Scientist: The target is the CdiI immunity protein domain-containing protein from Actinoplanes.

Target sequence: MDGRPAVERVADALLAALPDFDYVYSNNIEAYDRFSPGLFFWEVVQATVRSYLGDQDEPDWRSTLDFMESAVRSGSQDERKAVGFHFLWNLPNRGDPGHDLVGELGPELTRILTRMQHGQPVD

Starting minibinder: SDAERQRDFLADMNRVKALPPAEQPEAAVEILRKHGFGKEDEIDVVNMLRARADQNPLGAGYAEILERIRQ

In silico complex, binder last:
Amino acid sequence: MDGRPAVERVADALLAALPDFDYVYSNNIEAYDRFSPGLFFWEVVQATVRSYLGDQDEPDWRSTLDFMESAVRSGSQDERKAVGFHFLWNLPNRGDPGHDLVGELGPELTRILTRMQHGQPVD
Amino acid sequence: SDAERQRDFLADMNRVKALPPAEQPEAAVEILRKHGFGKEDEIDVVNMLRARADQNPLGAGYAEILERIRQ
Repeated sequence: MDGRPAVERVADALLAALPDFDYVYSNNIEAYDRFSPGLFFWEVVQATVRSYLGDQDEPDWRSTLDFMESAVRSGSQDERKAVGFHFLWNLPNRGDPGHDLVGELGPELTRILTRMQHGQPVD
Repeated sequence: SDAERQRDFLADMNRVKALPPAEQPEAAVEILRKHGFGKEDEIDVVNMLRARADQNPLGAGYAEILERIRQ
């Protein structure tokens, strides 16, 4: 029913659930005159990694991962793709600081990430 | 099919991710154009790649690419 792009629906849901991300959204709009989803979710990932490493208290990384797991479990295929290409894609690579965060992903996020890493569709 | 298109897109994006950071913006723009994305998506991805490379800045290269996209 909602005619917005899936990535905008996920972002709006994230902001509603975790208002500590409001500064990321405000900075995004201020810098680019429109919502820039790739940059927005890149900054969500960076905040999550900083929280995981103990360098930032909020937004809390466990809450962010719980939100993303719920979003992919209850969302449409397009919303799962949005999370995959904008959040999971940007997680730290092996050898980079914060890569261990990948081991904290819930089962659906892990499944999607594994599929993407093997070139398989996000179903 | 959507699955076939998604596999092709993922293969392309995985290839971009494996490139040296300096090569990623041009390659990402080419891939987005191939798959029917618009200029706003291209700008978004280049800005994201600039943010990612902030500890290893490519300054003039990003500005040039963004200018070409905007034209």

All structures and binding effects here are predicted, not measured.

What's the likely effect of L10Y/N47K? Binder Leu10 touches target Phe85, Met116 and Gly119, and binder Asn47 meets target Tyr32.

Colleague: Likely a loss in binding. Tyr10 trades target Phe85 for Val122, and Lys47 moves to target Leu39. Binder Asp44 also loses its hydrogen bond to target Gly38. Either substitution could be responsible.

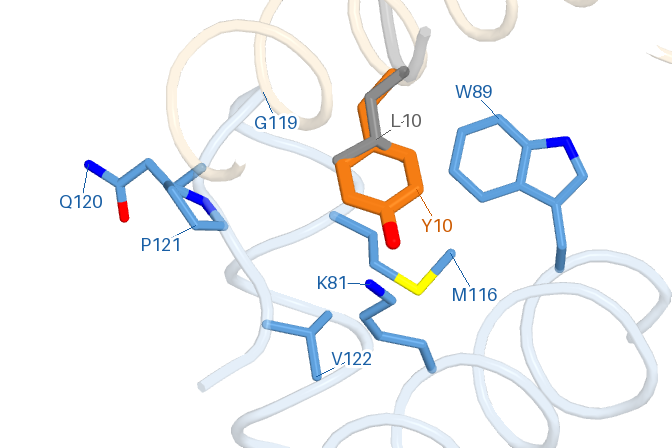
L10Y, with the old side chain gray, the new one orange, and target residues including Met116, Gly119 and Val122 blue. The close-ups each come from a single predicted structure, whose polar contacts are dashed; some don't hold up in repeat predictions, and the text doesn't count them.

Scientist: Binder Asp44 hydrogen-bonds to the target backbone at Gly38 and Leu39, while binder Ala51 grazes target Leu39 and Trp42. Is D44E/A51D predicted to bind weaker than the current lead, or stronger?

Colleague: Weaker, most likely. The binder shifts, taking Glu44 to target Phe85 and His86, while Asp51 bonds to target Gly38. Binder Glu40 loses its salt bridge to target Arg34, perhaps part of the cost.

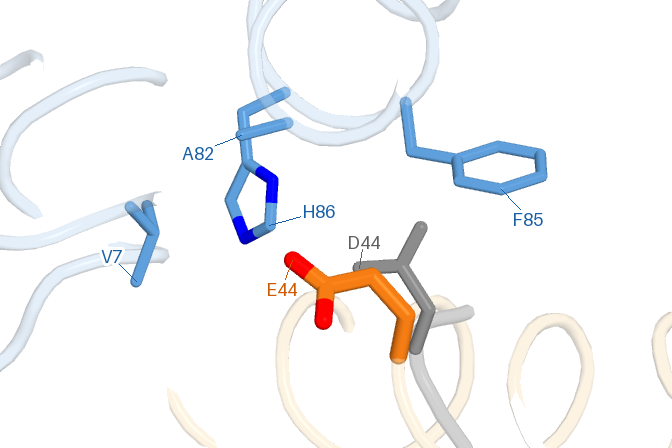
D44E near target Phe85 and His86, with the old binder laid onto the new pose.

Scientist: Would Q6D/D44E be worth keeping? Besides Asp44, it changes binder Gln6, which lies against target Lys81, Phe85 and Pro121 and bonds to the Val122 backbone.

Colleague: No, predicted binding falls sharply, and no reliable bound arrangement emerges. Shortening one side chain and lengthening the other may spoil backbone hydrogen bonds at both sites.

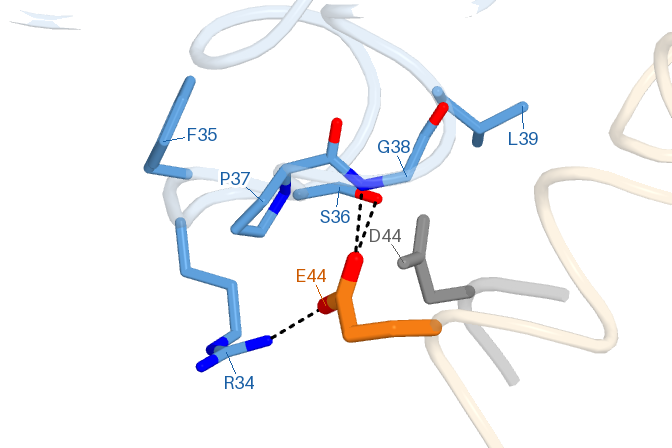
D44E beside target Arg34 through Leu39.

Scientist: Is predicted binding lost with Q6F/F9N? Binder Gln6 and Phe9 both touch target Phe85.

Colleague: Yes, it's expected to decline steeply, leaving the binder's placement uncertain. Phe6 cannot form glutamine's hydrogen bond, and Asn9 removes an aromatic surface, so either could matter.

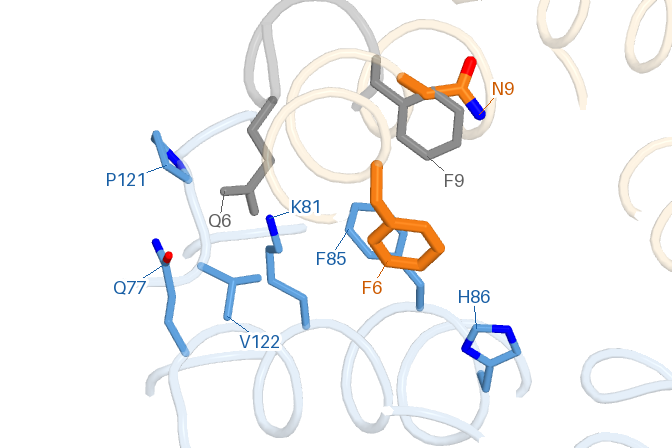
Q6F/F9N laid onto the earlier design's pose, near target Lys81, Phe85 and Val122.

Scientist: What's the likely effect of M48Q/A51G? Binder Met48 rests against target Gly38, Leu39 and Trp42, a helical turn from binder Ala51.

Colleague: Likely a loss. Gln48 keeps only target Gly38, and binder Asp44 loses its backbone hydrogen bonds. A polar amide probably suits this hydrophobic patch less well, and glycine may loosen the helix.

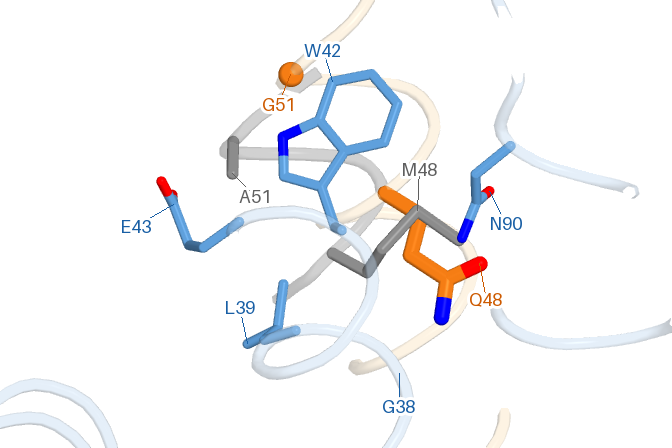
M48Q/A51G near target Gly38, Leu39 and Trp42.

Scientist: Would D44Q alone be expected to bind weaker or stronger? Binder Asp44 nestles against target Ser36 through Leu39.

Colleague: Weaker, most likely. Gln44 only hydrogen-bonds to target Ser36. A short, negative aspartate probably suits the exposed backbone amides where this target helix begins.

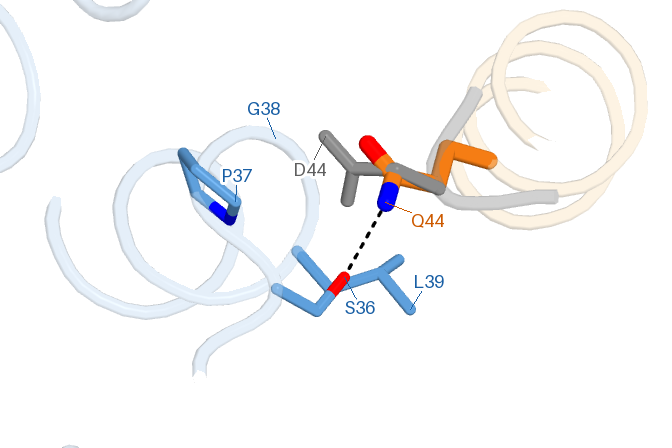
D44Q beside target Ser36, Pro37, Gly38 and Leu39.

Scientist: Would L10F/R52E be worth keeping? Binder Leu10 touches target Phe85 and Met116, while binder Arg52 leans on target Trp42 and hydrogen-bonds to Asn90.

Colleague: No, modelled binding drops greatly, with no dependable structure for the complex. Extra bulk at position 10 and charge reversal at 52 are both plausible causes.

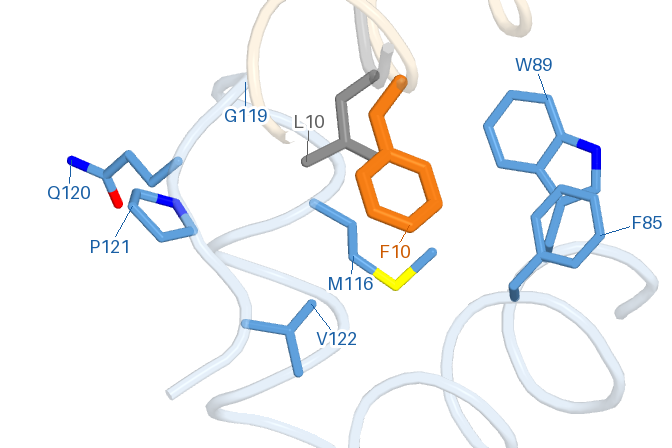
L10F near target Phe85, Trp89 and Met116.

Scientist: Is modelled binding lost with L10F/N14D? Binder Asn14, a turn beyond Leu10, touches target Trp89 and bonds to the Met116 backbone.

Colleague: Yes, it's expected to decline. Phe10 loses target Phe85 and Gly119 while gaining Val122, and Asp14 makes only glancing contact. Aspartate cannot donate asparagine's hydrogen bond, which may contribute.

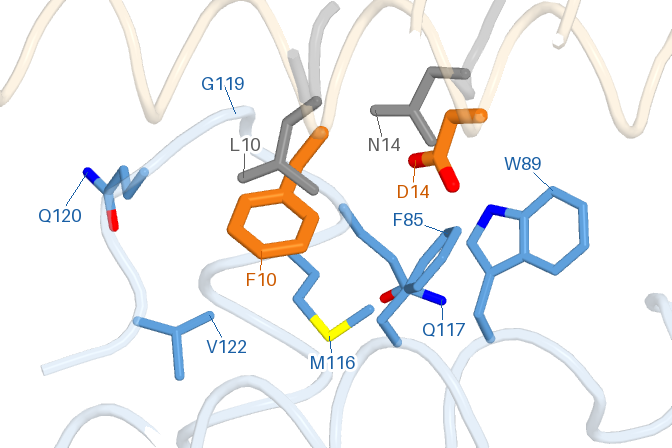
L10F/N14D near target Trp89, Met116 and Val122.

Scientist: What's the likely effect of Q6L, replacing the binder amide that bonds to target Val122?

Colleague: Likely a loss. Leu6 touches only target Lys81, the binder shifts, and binder Asp2 loses its salt bridge to that lysine. Glutamine's hydrogen bond probably helps position the first helix.

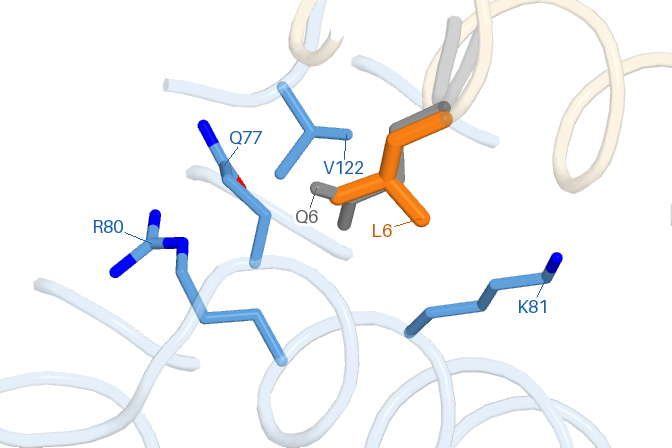
Q6L near target Lys81 and Val122, with the old binder laid onto the new pose.

Scientist: Is R52T predicted to bind weaker or stronger? Binder Arg52 spans target Trp42 and Asn90.

Colleague: Weaker, most likely. Thr52 only brushes target Trp42, and binder Asp44 loses its bond to target Gly38. Threonine seems too short to cover the ring and reach the asparagine.

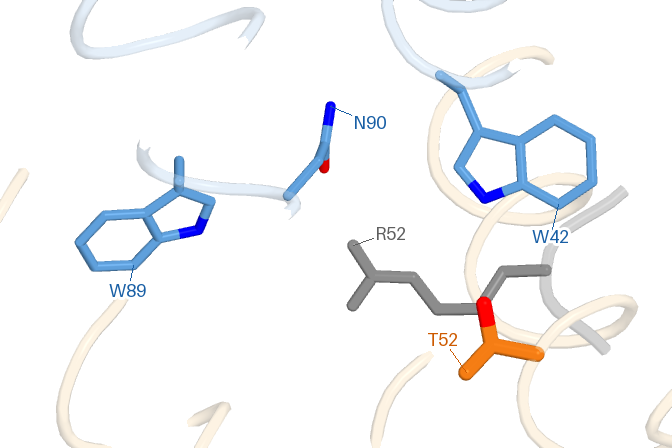
R52T near target Trp42, Trp89 and Asn90.

Scientist: Would K17E be worth keeping? Binder Lys17 lies along target Trp89 and hydrogen-bonds to its backbone and to target Asn93.

Colleague: Not especially; predicted binding barely changes. Glu17 loses those bonds but still touches the tryptophan, suggesting that positive charge is dispensable here.

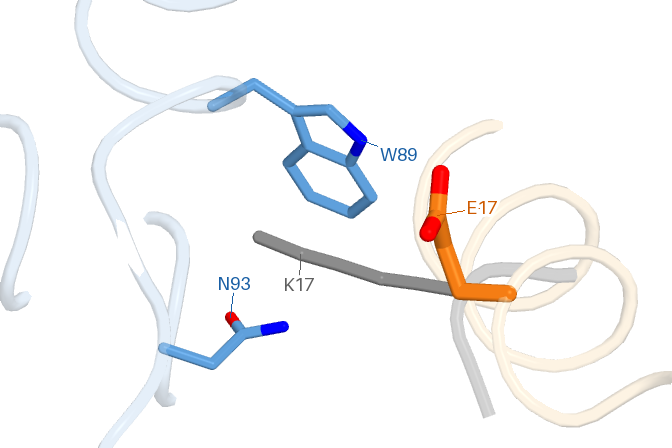
K17E beside target Trp89 and Asn93.

Scientist: Is computed binding lost with K17G, removing that binder side chain from target Trp89 altogether?

Colleague: Yes, a large loss is predicted, with no settled binding position. Since glutamate is tolerated, the likely needs are a side chain against the tryptophan, support for the helix, or both.

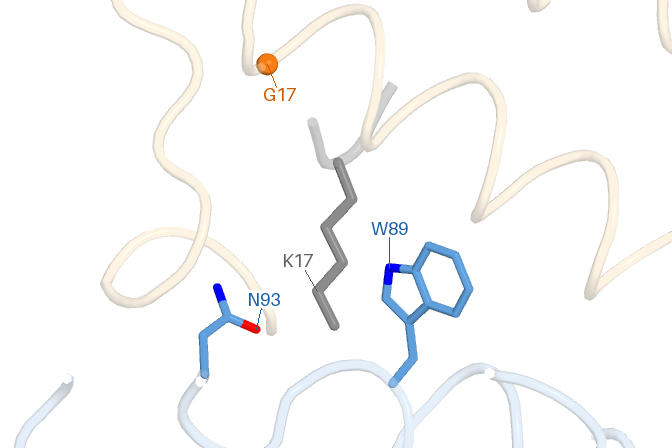
K17G laid onto the earlier design's pose, beside target Trp89 and Asn93.

Scientist: What's the likely effect of D54G? Binder Asp54 sits in a loop without lasting target contact.

Colleague: Likely a gain, so this variant replaces the starting design as the current lead. Gly54 makes no lasting contact either, but binder Leu49 and Arg52 now reach target Trp89. Binder Pro57 meets target Leu39, which binder Asp44 and Met48 release. Glycine may let the loop bend and the neighbouring helix settle differently.

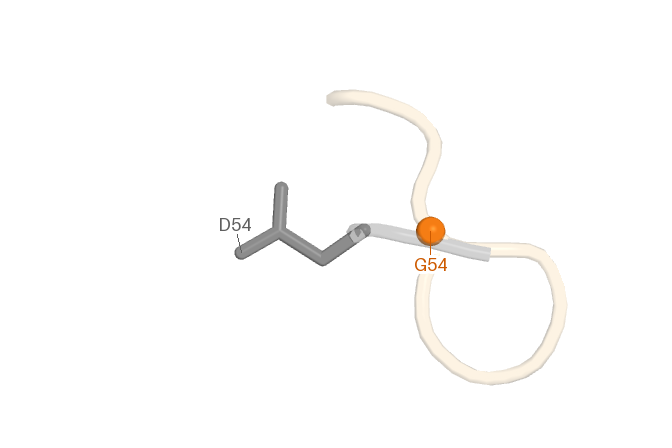
D54G, with no target residue close enough to be drawn.

Scientist: Would A11R/A28G be expected to bind weaker than this lead, or stronger? These alanines, in the binder's first and second helices, don't consistently touch the target.

Colleague: Stronger, most likely, and both substitutions join D54G in the current lead. Arg11 bonds to the backbone of target Gly119, taking over contact with it from binder Leu10. Gly28 remains outside the interface. Arginine's reach is a plausible explanation, though its contribution isn't isolated.

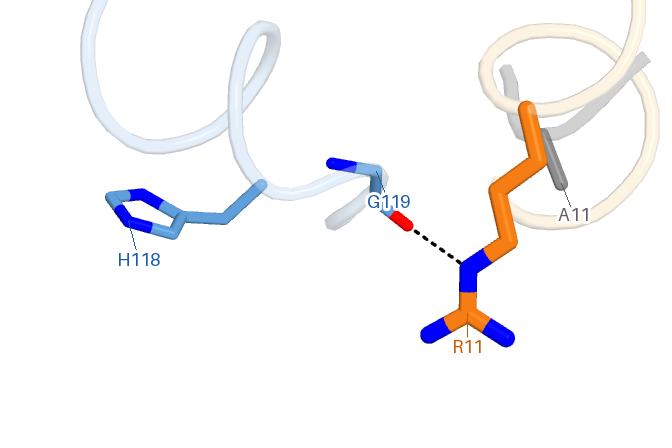
A11R beside target His118 and Gly119.

Scientist: Would Q6E/L10I be worth keeping? Binder Gln6 now touches target Lys81 and Pro121 and bonds to Val122, while binder Leu10 touches only target Met116.

Colleague: Not especially; computed binding is about equal, so the lead stays. Glu6 keeps the backbone bond and forms a salt bridge with target Lys81 as binder Asp2 loses its own. Ile10 adds target Gly119 and Pro121. Gains and losses may cancel.

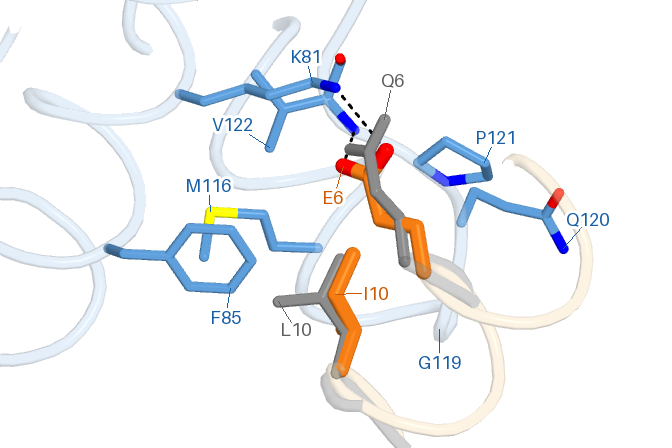
Q6E/L10I near target Lys81, Met116, Pro121 and Val122.

Scientist: Is modelled binding lost with L10I/Q71S? Binder Leu10 meets target Met116, and the binder's terminal Gln71 has no regular target partner.

Colleague: No, it's predicted to be preserved, and the lead is unchanged. Ile10 again adds target Gly119 and Pro121 without evident benefit, while Ser71 stays uninvolved.

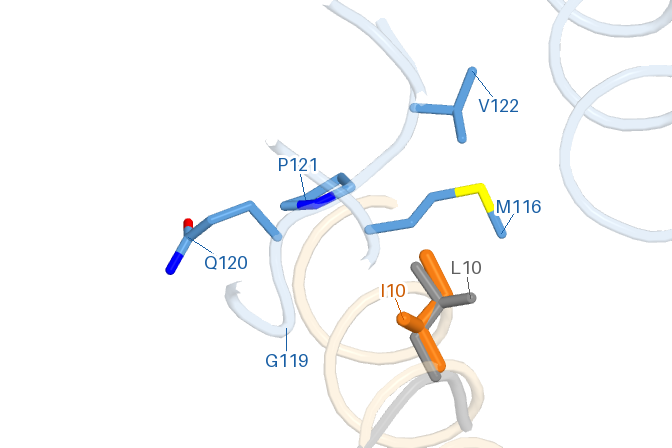
L10I near target Met116, Gly119 and Pro121.

Scientist: What's the likely effect of Q6G/D44E? Binder Gln6 bonds to target Val122, and binder Asp44 now bonds to target Ser36 and Gly38.

Colleague: Likely a large loss. Gly6 lets go of the target. Glu44 gains a salt bridge with target Arg34 but leaves Pro37 and Gly38. The added charge pair apparently cannot offset weakened anchoring on both helices.

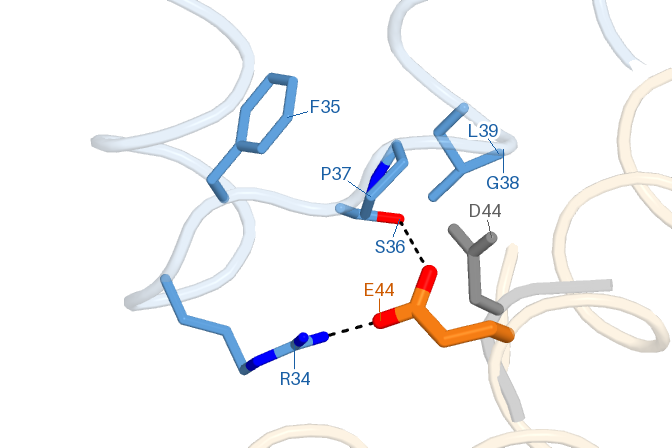
D44E near target Arg34, Ser36, Pro37 and Gly38.

Scientist: Is R11S/L49I predicted to bind weaker or stronger? Binder Arg11 holds target Gly119, and binder Leu49 touches target Trp89.

Colleague: Weaker, most likely. Neither new residue maintains target contact, and binder Arg52 also leaves target Trp89. Serine is probably too short, and isoleucine's branching may fit poorly, but their effects can't be separated.

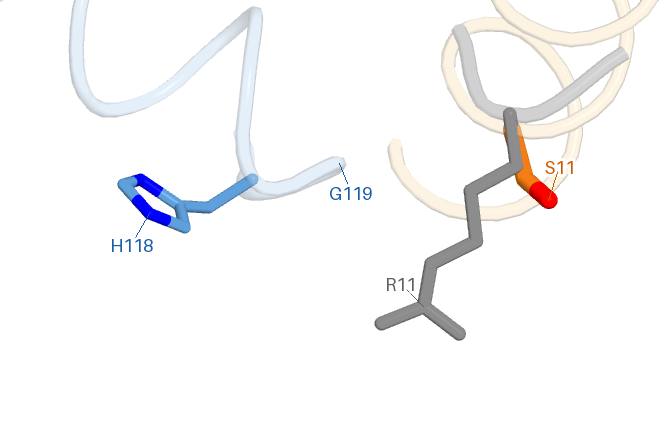
R11S beside target His118 and Gly119.

Scientist: Which variant is best overall?

Colleague: A11R/A28G/D54G, which is predicted to bind far better than the start and has a confidently modelled interface.

Its sequence: SDAERQRDFLRDMNRVKALPPAEQPEAGVEILRKHGFGKEDEIDVVNMLRARAGQNPLGAGYAEILERIRQ

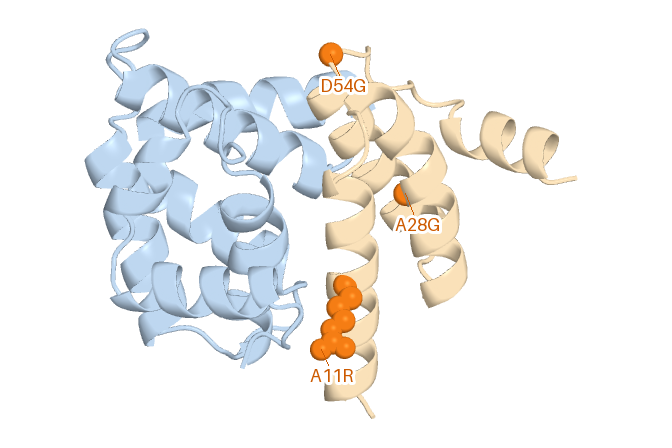
The final complex, with the target pale blue, the binder pale orange, and side chains that differ from the start as orange spheres.

Scientist: What does this target want from a binder?

Colleague: The predictions favor two helices that cover target Phe85, Trp89 and Trp42, anchored by hydrogen bonds to the target backbone.

On the binder's first helix, they favor glutamine, or perhaps glutamate, at 6 to reach target Val122, leucine or isoleucine at 10 against target Met116, and a long side chain of either charge at 17 against target Trp89. Binder Phe9, Arg11 and Asn14 also look useful, though that evidence comes from paired substitutions.

On the binder's third helix, they favor a short aspartate at 44 beside target Gly38 and a long arginine at 52 across target Trp42 and Asn90. Hydrophobic residues probably suit binder positions 48 and 49, and glycine at 54 seems to help indirectly.

They argue against Q6L, K17G, D44Q and R52T individually. Variants with aromatic rings at binder position 10 or glutamate at 44 also consistently fare worse, although always alongside another substitution.